# A nanobody against a DinB family protein

The nanobody covers a largely hydrophobic surface on a DinB family protein from Cyclobacteriaceae, where a helix rich in aromatic residues lies beside a stretch of loop.

Target sequence: MNLQNKENWIEKMETLVEEQLETSTKIFQNLAEEALIFSDSGNWSITACLDHLNSYAAFYLPRIKKVLESSKSEKDTSSIRLSWIGSYFINMMKPVENGKKFKAIKKHYPNVQNAAPYQIVAEFIDYLEEIQEILLKARGKDLNKGSISSSISSLVLLRPCDAIEFLLVHNQRHVIQAKYQLKAYQDLHPKKKEN

Starting nanobody: QVQLVESGGGSVQAGGSLRLSCAASGSISSIATVGWFRQAPGKEREGVAALFTIFGPTYYADSVKGRFTVSLDNAKNTVYLQMNSLKPEDTALYYCAAAVKSNIDPFDPSDYDYWGQGTQVTVSA

Backbone model:
């Protein structure tokens, strides 16, 4: 059902993380603190979006790495086969115009009162670089084997490929959300066009 | 351990309906997937329908899609297979199966940990 060429899949994941890293380093890292914490009409700020994503990375990256380190599988498969449940969650997270809005669970609800906004951006960048390192090593591993418990329920298990793609697609959803908050801020605080 | 008991099988004429039940007992809080399989005489066991107990996505074999519906009653720890518009080709021994993992192929029997004894469905022309 969800069969893909492994090298093509890895290149897609690398492209996602590179785009997220470029946005974070060239845009978010360079914003004034006021823009990073701006929140209107109950929408999450850029900082809240990234803190939410950091909590996902903090949960999933150690678990992904552990499964891949313990893998003895030959890397002779040339395909990625997302599990049926993994594909279901990935599709739910895709950034679509009429995408269903899901309430964040308590474990991943953003908590921005105790952290500086620039520290949250730096943490996100660090996690993205960690994902890049995982993807470099992934070429030598069987990504279809192994089980990672989801943060939502221990009954929901993901393959390494499920978890990696879920994390990056979920990242993209909230990076796009953060960009919309930046635009809302800019519309309220117009800049001169000399630059 | 998990025990699965199927019921609701029987004989019916083509075009008729049956509802199979799979009652689960034991350590059922660990079950992530429930599947229905069938095996006709001389045939290999084949997947029919499956349900993930969390969030509830369902899957169907092409041969039964639109005619069969799988559902879960959490209060009764029971999974149902509603079989409508039955055909003689649906005649088989039907098995309920359960898996602790959700990252499986729901139609691969080797991915399931627990099995019931089966209930016979016979559809006459």
């Amino acid at each position: 059902m969800n069969l893909q060429n492994k090298e093509n899949w890895i290149e897609k994941m690398e492209t996602l993380v590179e785009e997220q890293l470029e946005t974070s380093t060239k845009i978010f890292q360079n914003l004034a603190e006021e823009a990073l914490i701006f929140s209107d009409s109950g929408n999450w700020s850029i900082t809240a979006c990234l803190d939410h994503l950091n909590s996902y990375a903090a949960f999933y990256l150690p678990r992904i790495k552990k499964v891949l380190e313990s893998s003895k599988s030959e890397k002779d498969t040339s395909s990625i086969r997302l599990s049926w449940i993994g594909s279901y969650f990935i599709n739910m997270m895709k950034p679509v115009e009429n995408g269903k809005k899901f309430k964040a669970i308590k474990k991943h609800y953003p908590n921005v009162q105790n952290a500086a906004p620039y520290q949250i951006v730096a943490e996100f960048i660090d996690y993205l670089e960690e994902i890049q390192e995982i993807l470099l090593k992934a070429r030598g591993k069987d990504l279809n084997k192994g089980s990672i418990s989801s943060s939502i329920s221990s009954l929901v298990l993901l393959r390494p490929c499920d978890a990696i793609e879920f994390l990056l697609v979920h990242n993209q959803r909230h990076v796009i959300q953060a960009k919309y908050q930046l635009k809302a801020y800019q519309d309220l605080h117009p800049k001169k066009k000399e630059n | 351990q998990v025990q699965l008991v199927e019921s609701g099988g029987g004989s019916v004429q083509a075009g008729g309906s049956l509802r199979l039940s799979c009652a689960a007992s034991g350590s059922i809080s660990s079950i992530a997937t429930v599947g229905w399989f069938r095996q006709a005489p001389g045939k290999e066991r084949e997947g029919v329908a499956a349900l993930f107990t969390i969030f509830g996505p369902t899957y169907y074999a092409d041969s039964v899609k639109g005619r069969f519906t799988v559902s879960l009653d959490n209060a009764k720890n029971t999974v149902y297979l509603q079989m409508n518009s039955l055909k003689p080709e649906d005649t088989a021994l039907y098995y309920c199966a359960a898996a602790v993992k959700s990252n499986i192929d729901p139609f691969d029997p080797s991915d399931y940990d627990y099995w019931g004894q089966g209930t016979q469905v016979t559809v006459s022309a």

Numbering is sequential along each chain, with no antibody scheme. Structures and binding changes alike are computed, not measured at the bench.

Initially, the binder's CDR2 lies across target W84, I85, Y88 and F89 in the helix and reaches I152, L155 and V156 in the loop. CDR3 follows that loop and also touches W84, while CDR1 meets L155. Every substitution below is in the binder.

## Step 1: F55S+S102I

F55S+S102I is a predicted loss for binding. Binder F55 packs against target F89 and I152, and binder S102 hydrogen-bonds to the backbone of L155 and L157. The variant has no reliable placement, so losing either the ring or the hydroxyl could be responsible.

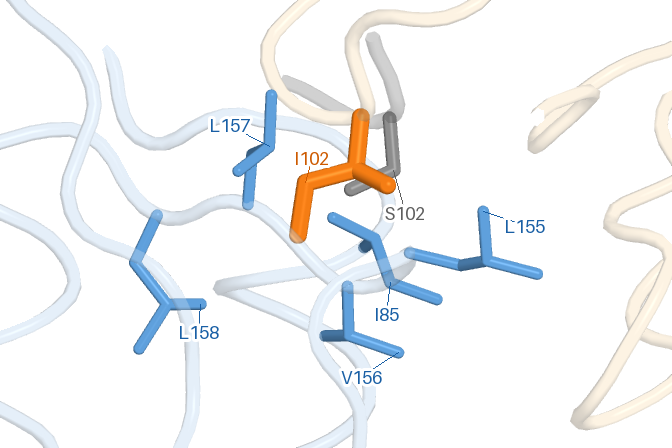
S102I overlaid on the earlier pose near target L155, V156 and L157, with the old side chain gray, the new one orange and target residues blue. Throughout, dashed lines are the polar contacts of just the one model drawn; the text follows the consensus of the predictions, so the two can differ.

## Step 2: F55D+P57M+I104Y

F55D+P57M+I104Y is a computed regression from the running best, again without a trustworthy pose. Binder P57 ordinarily rests on target Y88, while I104 only grazes W84 and R159. Putting a charge at 55, beside nonpolar F89 and I152, is plausibly costly, but its effect is not isolated.

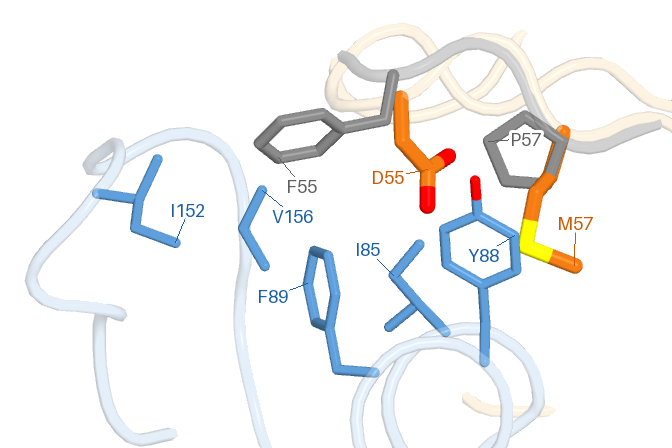
F55D and P57M overlaid on the earlier pose near target Y88, F89 and I152.

## Step 3: F52L+K101F+N103F

Judged against the running best, F52L+K101F+N103F diminishes predicted binding. Binder F52 starts against target I85, and K101 and N103 against L157. Phenylalanine cannot reproduce N103's side-chain hydrogen bond to S147, though with no dependable pose this is only a possible cause.

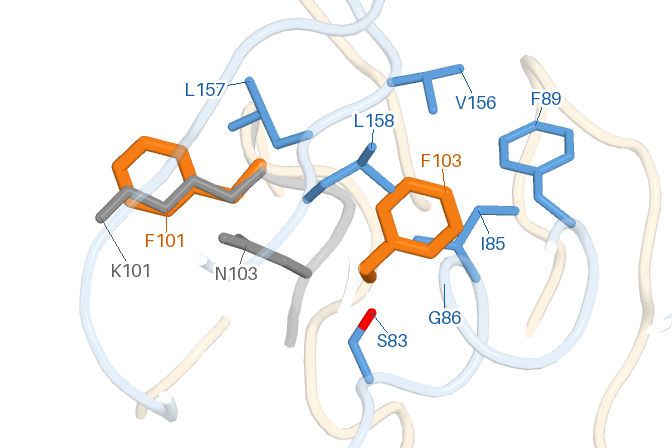
N103F and K101F overlaid on the earlier pose near target V156, L157 and L158.

## Step 4: Y59K+I104H

Y59K+I104H favors binding in the model and becomes the running best. Binder K59 still packs on target W84 but lacks the tyrosine's hydrogen bond to its backbone. H104, like the isoleucine, hardly reaches W84 and R159. Binder F52 picks up W84 and V156 while I54 and F107 each lose packing, so the contacts offer no clear explanation.

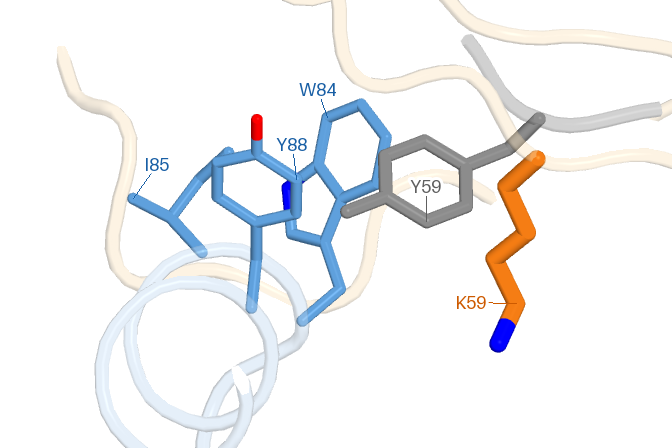
Y59K beside target W84, I85 and Y88.

## Step 5: A32Y

The computed effect of A32Y is strongly unfavorable. Binder A32 sets its methyl group against target L155, and with tyrosine there no convincing complex emerges. The ring may disturb that fit, but there are no new contacts to confirm it.

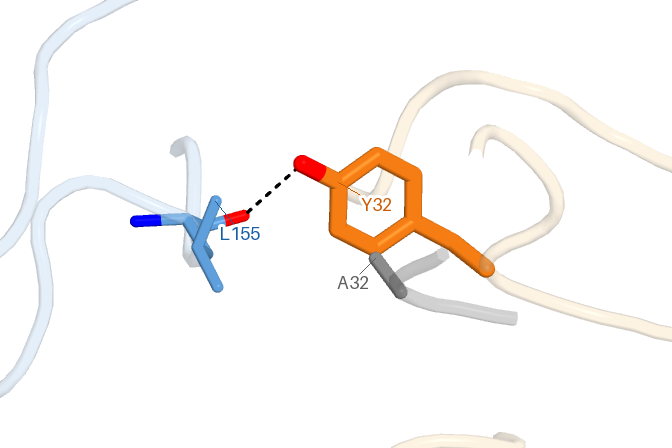
A32Y beside target L155.

## Step 6: A32W+S102V+N103Y

Should A32W+S102V+N103Y be adopted, the target is expected to be held more weakly. Binder W32 spreads over target S153, L155 and V156, so a large ring can be accommodated here. V102 packs on W84, I85 and V156, and bonds to L155 and L157 through its backbone. Y103 gains a backbone bond to W84 but gives up the asparagine's hydrogen bonds to G146, S147 and R159. The added packing may not repay those polar losses.

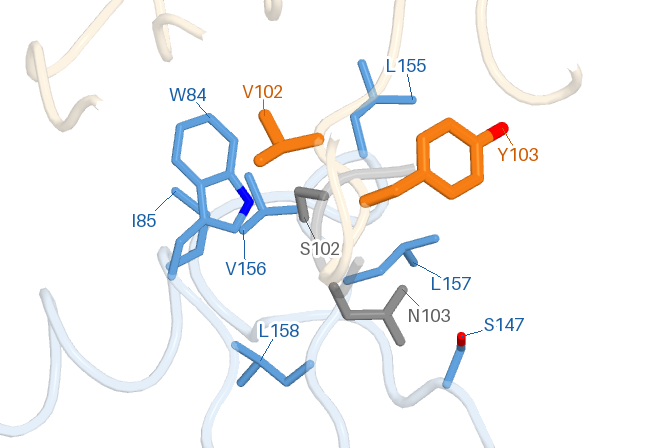
S102V and N103Y among target W84, I85, S147 and L155 to L158.

## Step 7: H104D

H104D is a loss for modelled binding. Where the histidine makes only glancing contact, binder D104 forms a salt bridge with target R159 and a backbone hydrogen bond with W84. However, binder A32 and S102 lose their contacts with L155, and F55 leaves V156. The charge pair seems to come at the expense of the hold on the loop.

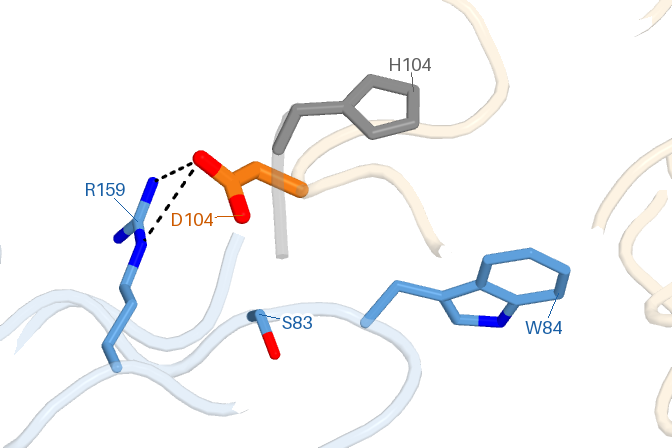
H104D beside target S83, W84 and R159.

## Step 8: S30V

S30V makes essentially no predicted change, and the running best stays. Serine and valine both just brush target L155, suggesting a position too peripheral to matter much, although binder P57 does add contact with W84.

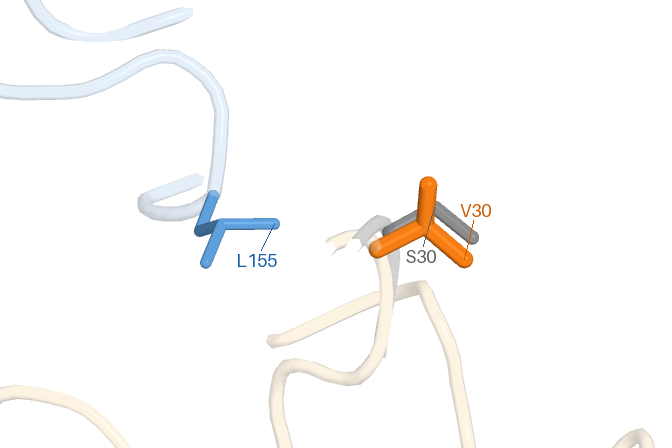
S30V near target L155.

## Step 9: P57W

Against the running best, P57W improves computed binding and is kept. The proline touches only target Y88, whereas the tryptophan covers I85, Y88, F89 and M92. A broad indole suits this aromatic and aliphatic helix face, and burying it probably drives the gain.

The pose also shifts. Binder T58 gains a backbone hydrogen bond to Y88, and K101 and the S102 backbone engage L155. Binder A32 and I54 release L155, and F55 releases V156.

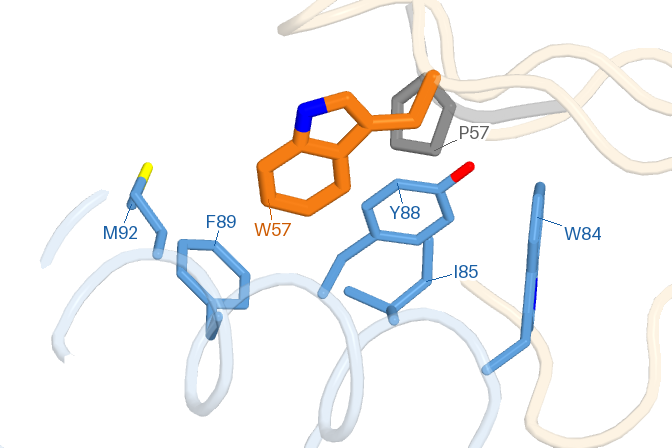
P57W against target I85, Y88, F89 and M92.

## Step 10: F52L

Applied alone, F52L favors predicted binding and is carried forward. The phenylalanine touches target W84, I85 and V156, and the leucine only I85. Binder A32 regains L155, while N103 loses a hydrogen bond to W84. Perhaps the smaller side chain lets the surrounding interface settle better. Its presence in the losing combination of step 3 did not rule it out.

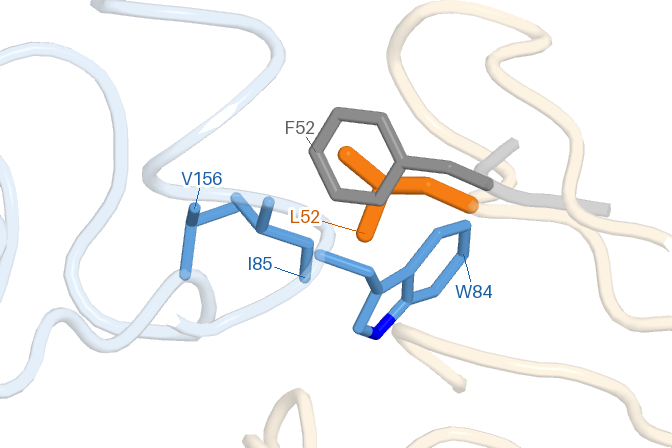
F52L beside target W84, I85 and V156.

## Step 11: S102R

S102R is strongly unfavorable in the prediction. Binder R102 keeps the backbone pairing with target L155 and packs on V156 and L157, but loses serine's hydrogen bond to the L157 backbone. Binder A50, K101 and H104 also shed packing contacts. A small hydroxyl-bearing residue appears to suit this spot against the target's main chain.

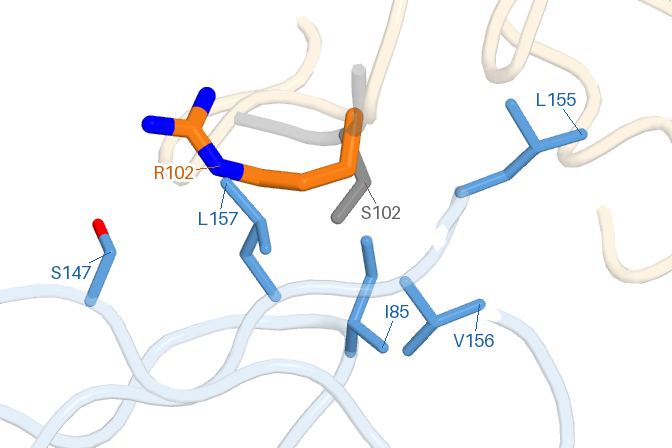
S102R beside target L155, V156 and L157.

## Step 12: S30R+F55W+S102I

With S30R+F55W+S102I, the target is expected to be held far more weakly, and no credible pose is found. Binder position 30 is marginal, but the other substitutions enlarge the ring against target F89 and I152 and remove the hydroxyl beside L157. Either could matter.

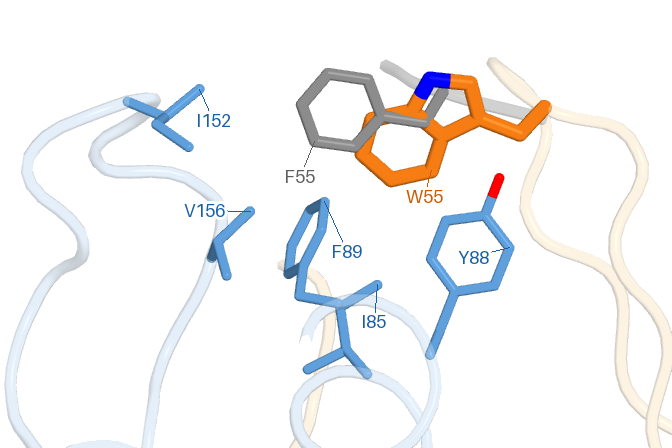
F55W near target Y88, F89 and I152.

## Step 13: W57P+K59Y

W57P+K59Y is a large predicted loss. Binder P57 retains only target Y88, abandoning I85, F89 and M92, while Y59 packs on W84 as the lysine does. The pose shifts, and binder T58 loses its bond to Y88. Given step 9, removing the tryptophan is the likelier cause.

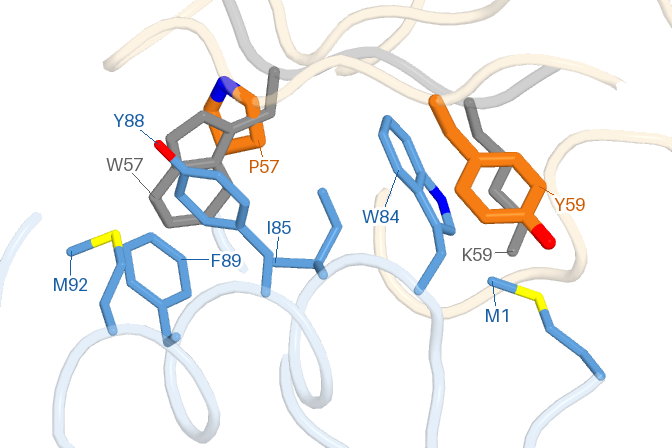
W57P and K59Y beside target W84, Y88, F89 and M92.

## Step 14: W57P+N103P+H104I

W57P+N103P+H104I is a modelled regression. In the running best, binder H104 now packs on target S83, L157, L158 and R159, and hydrogen-bonds to S147 and the G146 backbone. Isoleucine keeps the packing but cannot make those bonds. P103 preserves the asparagine's backbone bond to W84, while P57 reaches just W84 and Y88. The changes at 57 and 104 are therefore both suspects.

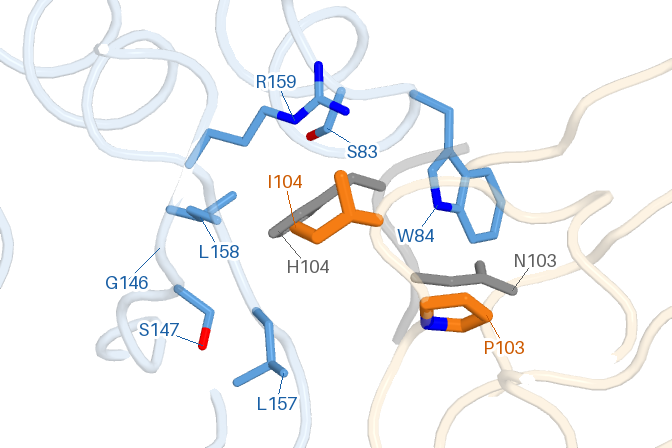
H104I and N103P among target W84, G146, S147 and L157 to R159.

## Step 15: A32S+W57P+H104I

Relative to the running best, A32S+W57P+H104I greatly diminishes computed binding, leaving no reliable pose. The binder again lacks the indole and imidazole, and now also has a polar residue where A32 meets target L155. Their separate costs are unresolved.

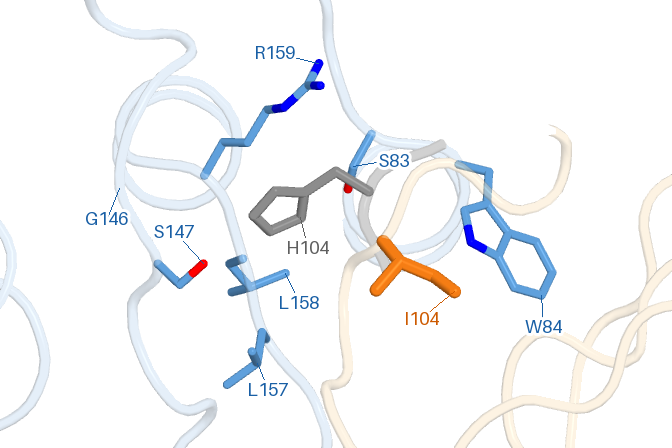
H104I overlaid on the earlier pose near target G146, S147, L157 and R159.

## Step 16: T33V+K59Y+N103P

T33V+K59Y+N103P favors predicted binding and is adopted. The contacts hardly change: binder positions 33 and 59 still pack on target W84, and 103 still bonds to it through the backbone. Valine and tyrosine may offer the indole better nonpolar surfaces, and proline may stiffen CDR3, but none can be credited individually.

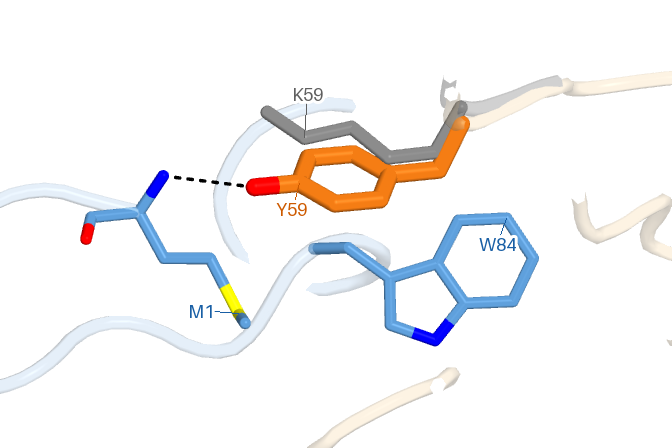
K59Y near target M1 and W84.

## What the target wants

The best design carries T33V+F52L+P57W+N103P+I104H, with Y59 restored. Its predicted binding is far better than the start's, and its interface is modelled with confidence.

Final nanobody: QVQLVESGGGSVQAGGSLRLSCAASGSISSIAVVGWFRQAPGKEREGVAALLTIFGWTYYADSVKGRFTVSLDNAKNTVYLQMNSLKPEDTALYYCAAAVKSPHDPFDPSDYDYWGQGTQVTVSA

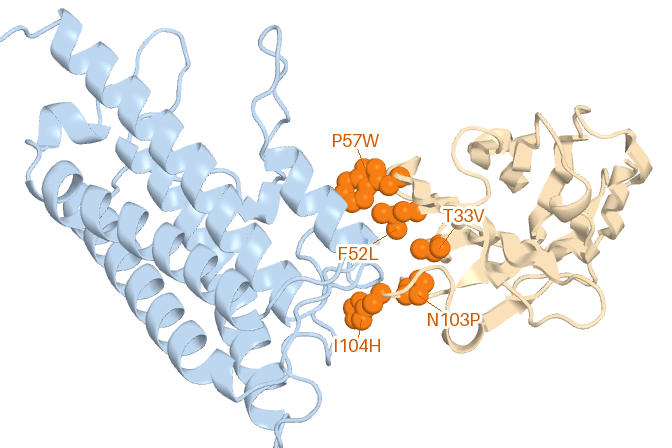
The final complex, with the target pale blue, the binder pale orange and side chains that differ from the start as orange spheres.

On the helix, the predictions favor hydrophobic cover: a large aromatic at binder position 57 over target Y88, F89 and M92, and leucine over phenylalanine at 52 against I85. Binder V33, A50, Y59 and P106 surround target W84, though their individual contributions are untested.

Along the loop, they favor small side chains and hydrogen bonds to the backbone. Binder A32 meets target L155, S102 bonds to L155 and L157, and H104 combines packing with bonds to G146 and S147. Binder F55, against I152, is worth keeping, although its replacements were only tried in combinations.

The clearest things to avoid are tyrosine at 32, arginine at 102, aspartate at 104 and a return to proline at 57. Extra packing or a new salt bridge need not improve predicted binding when neighboring contacts are lost.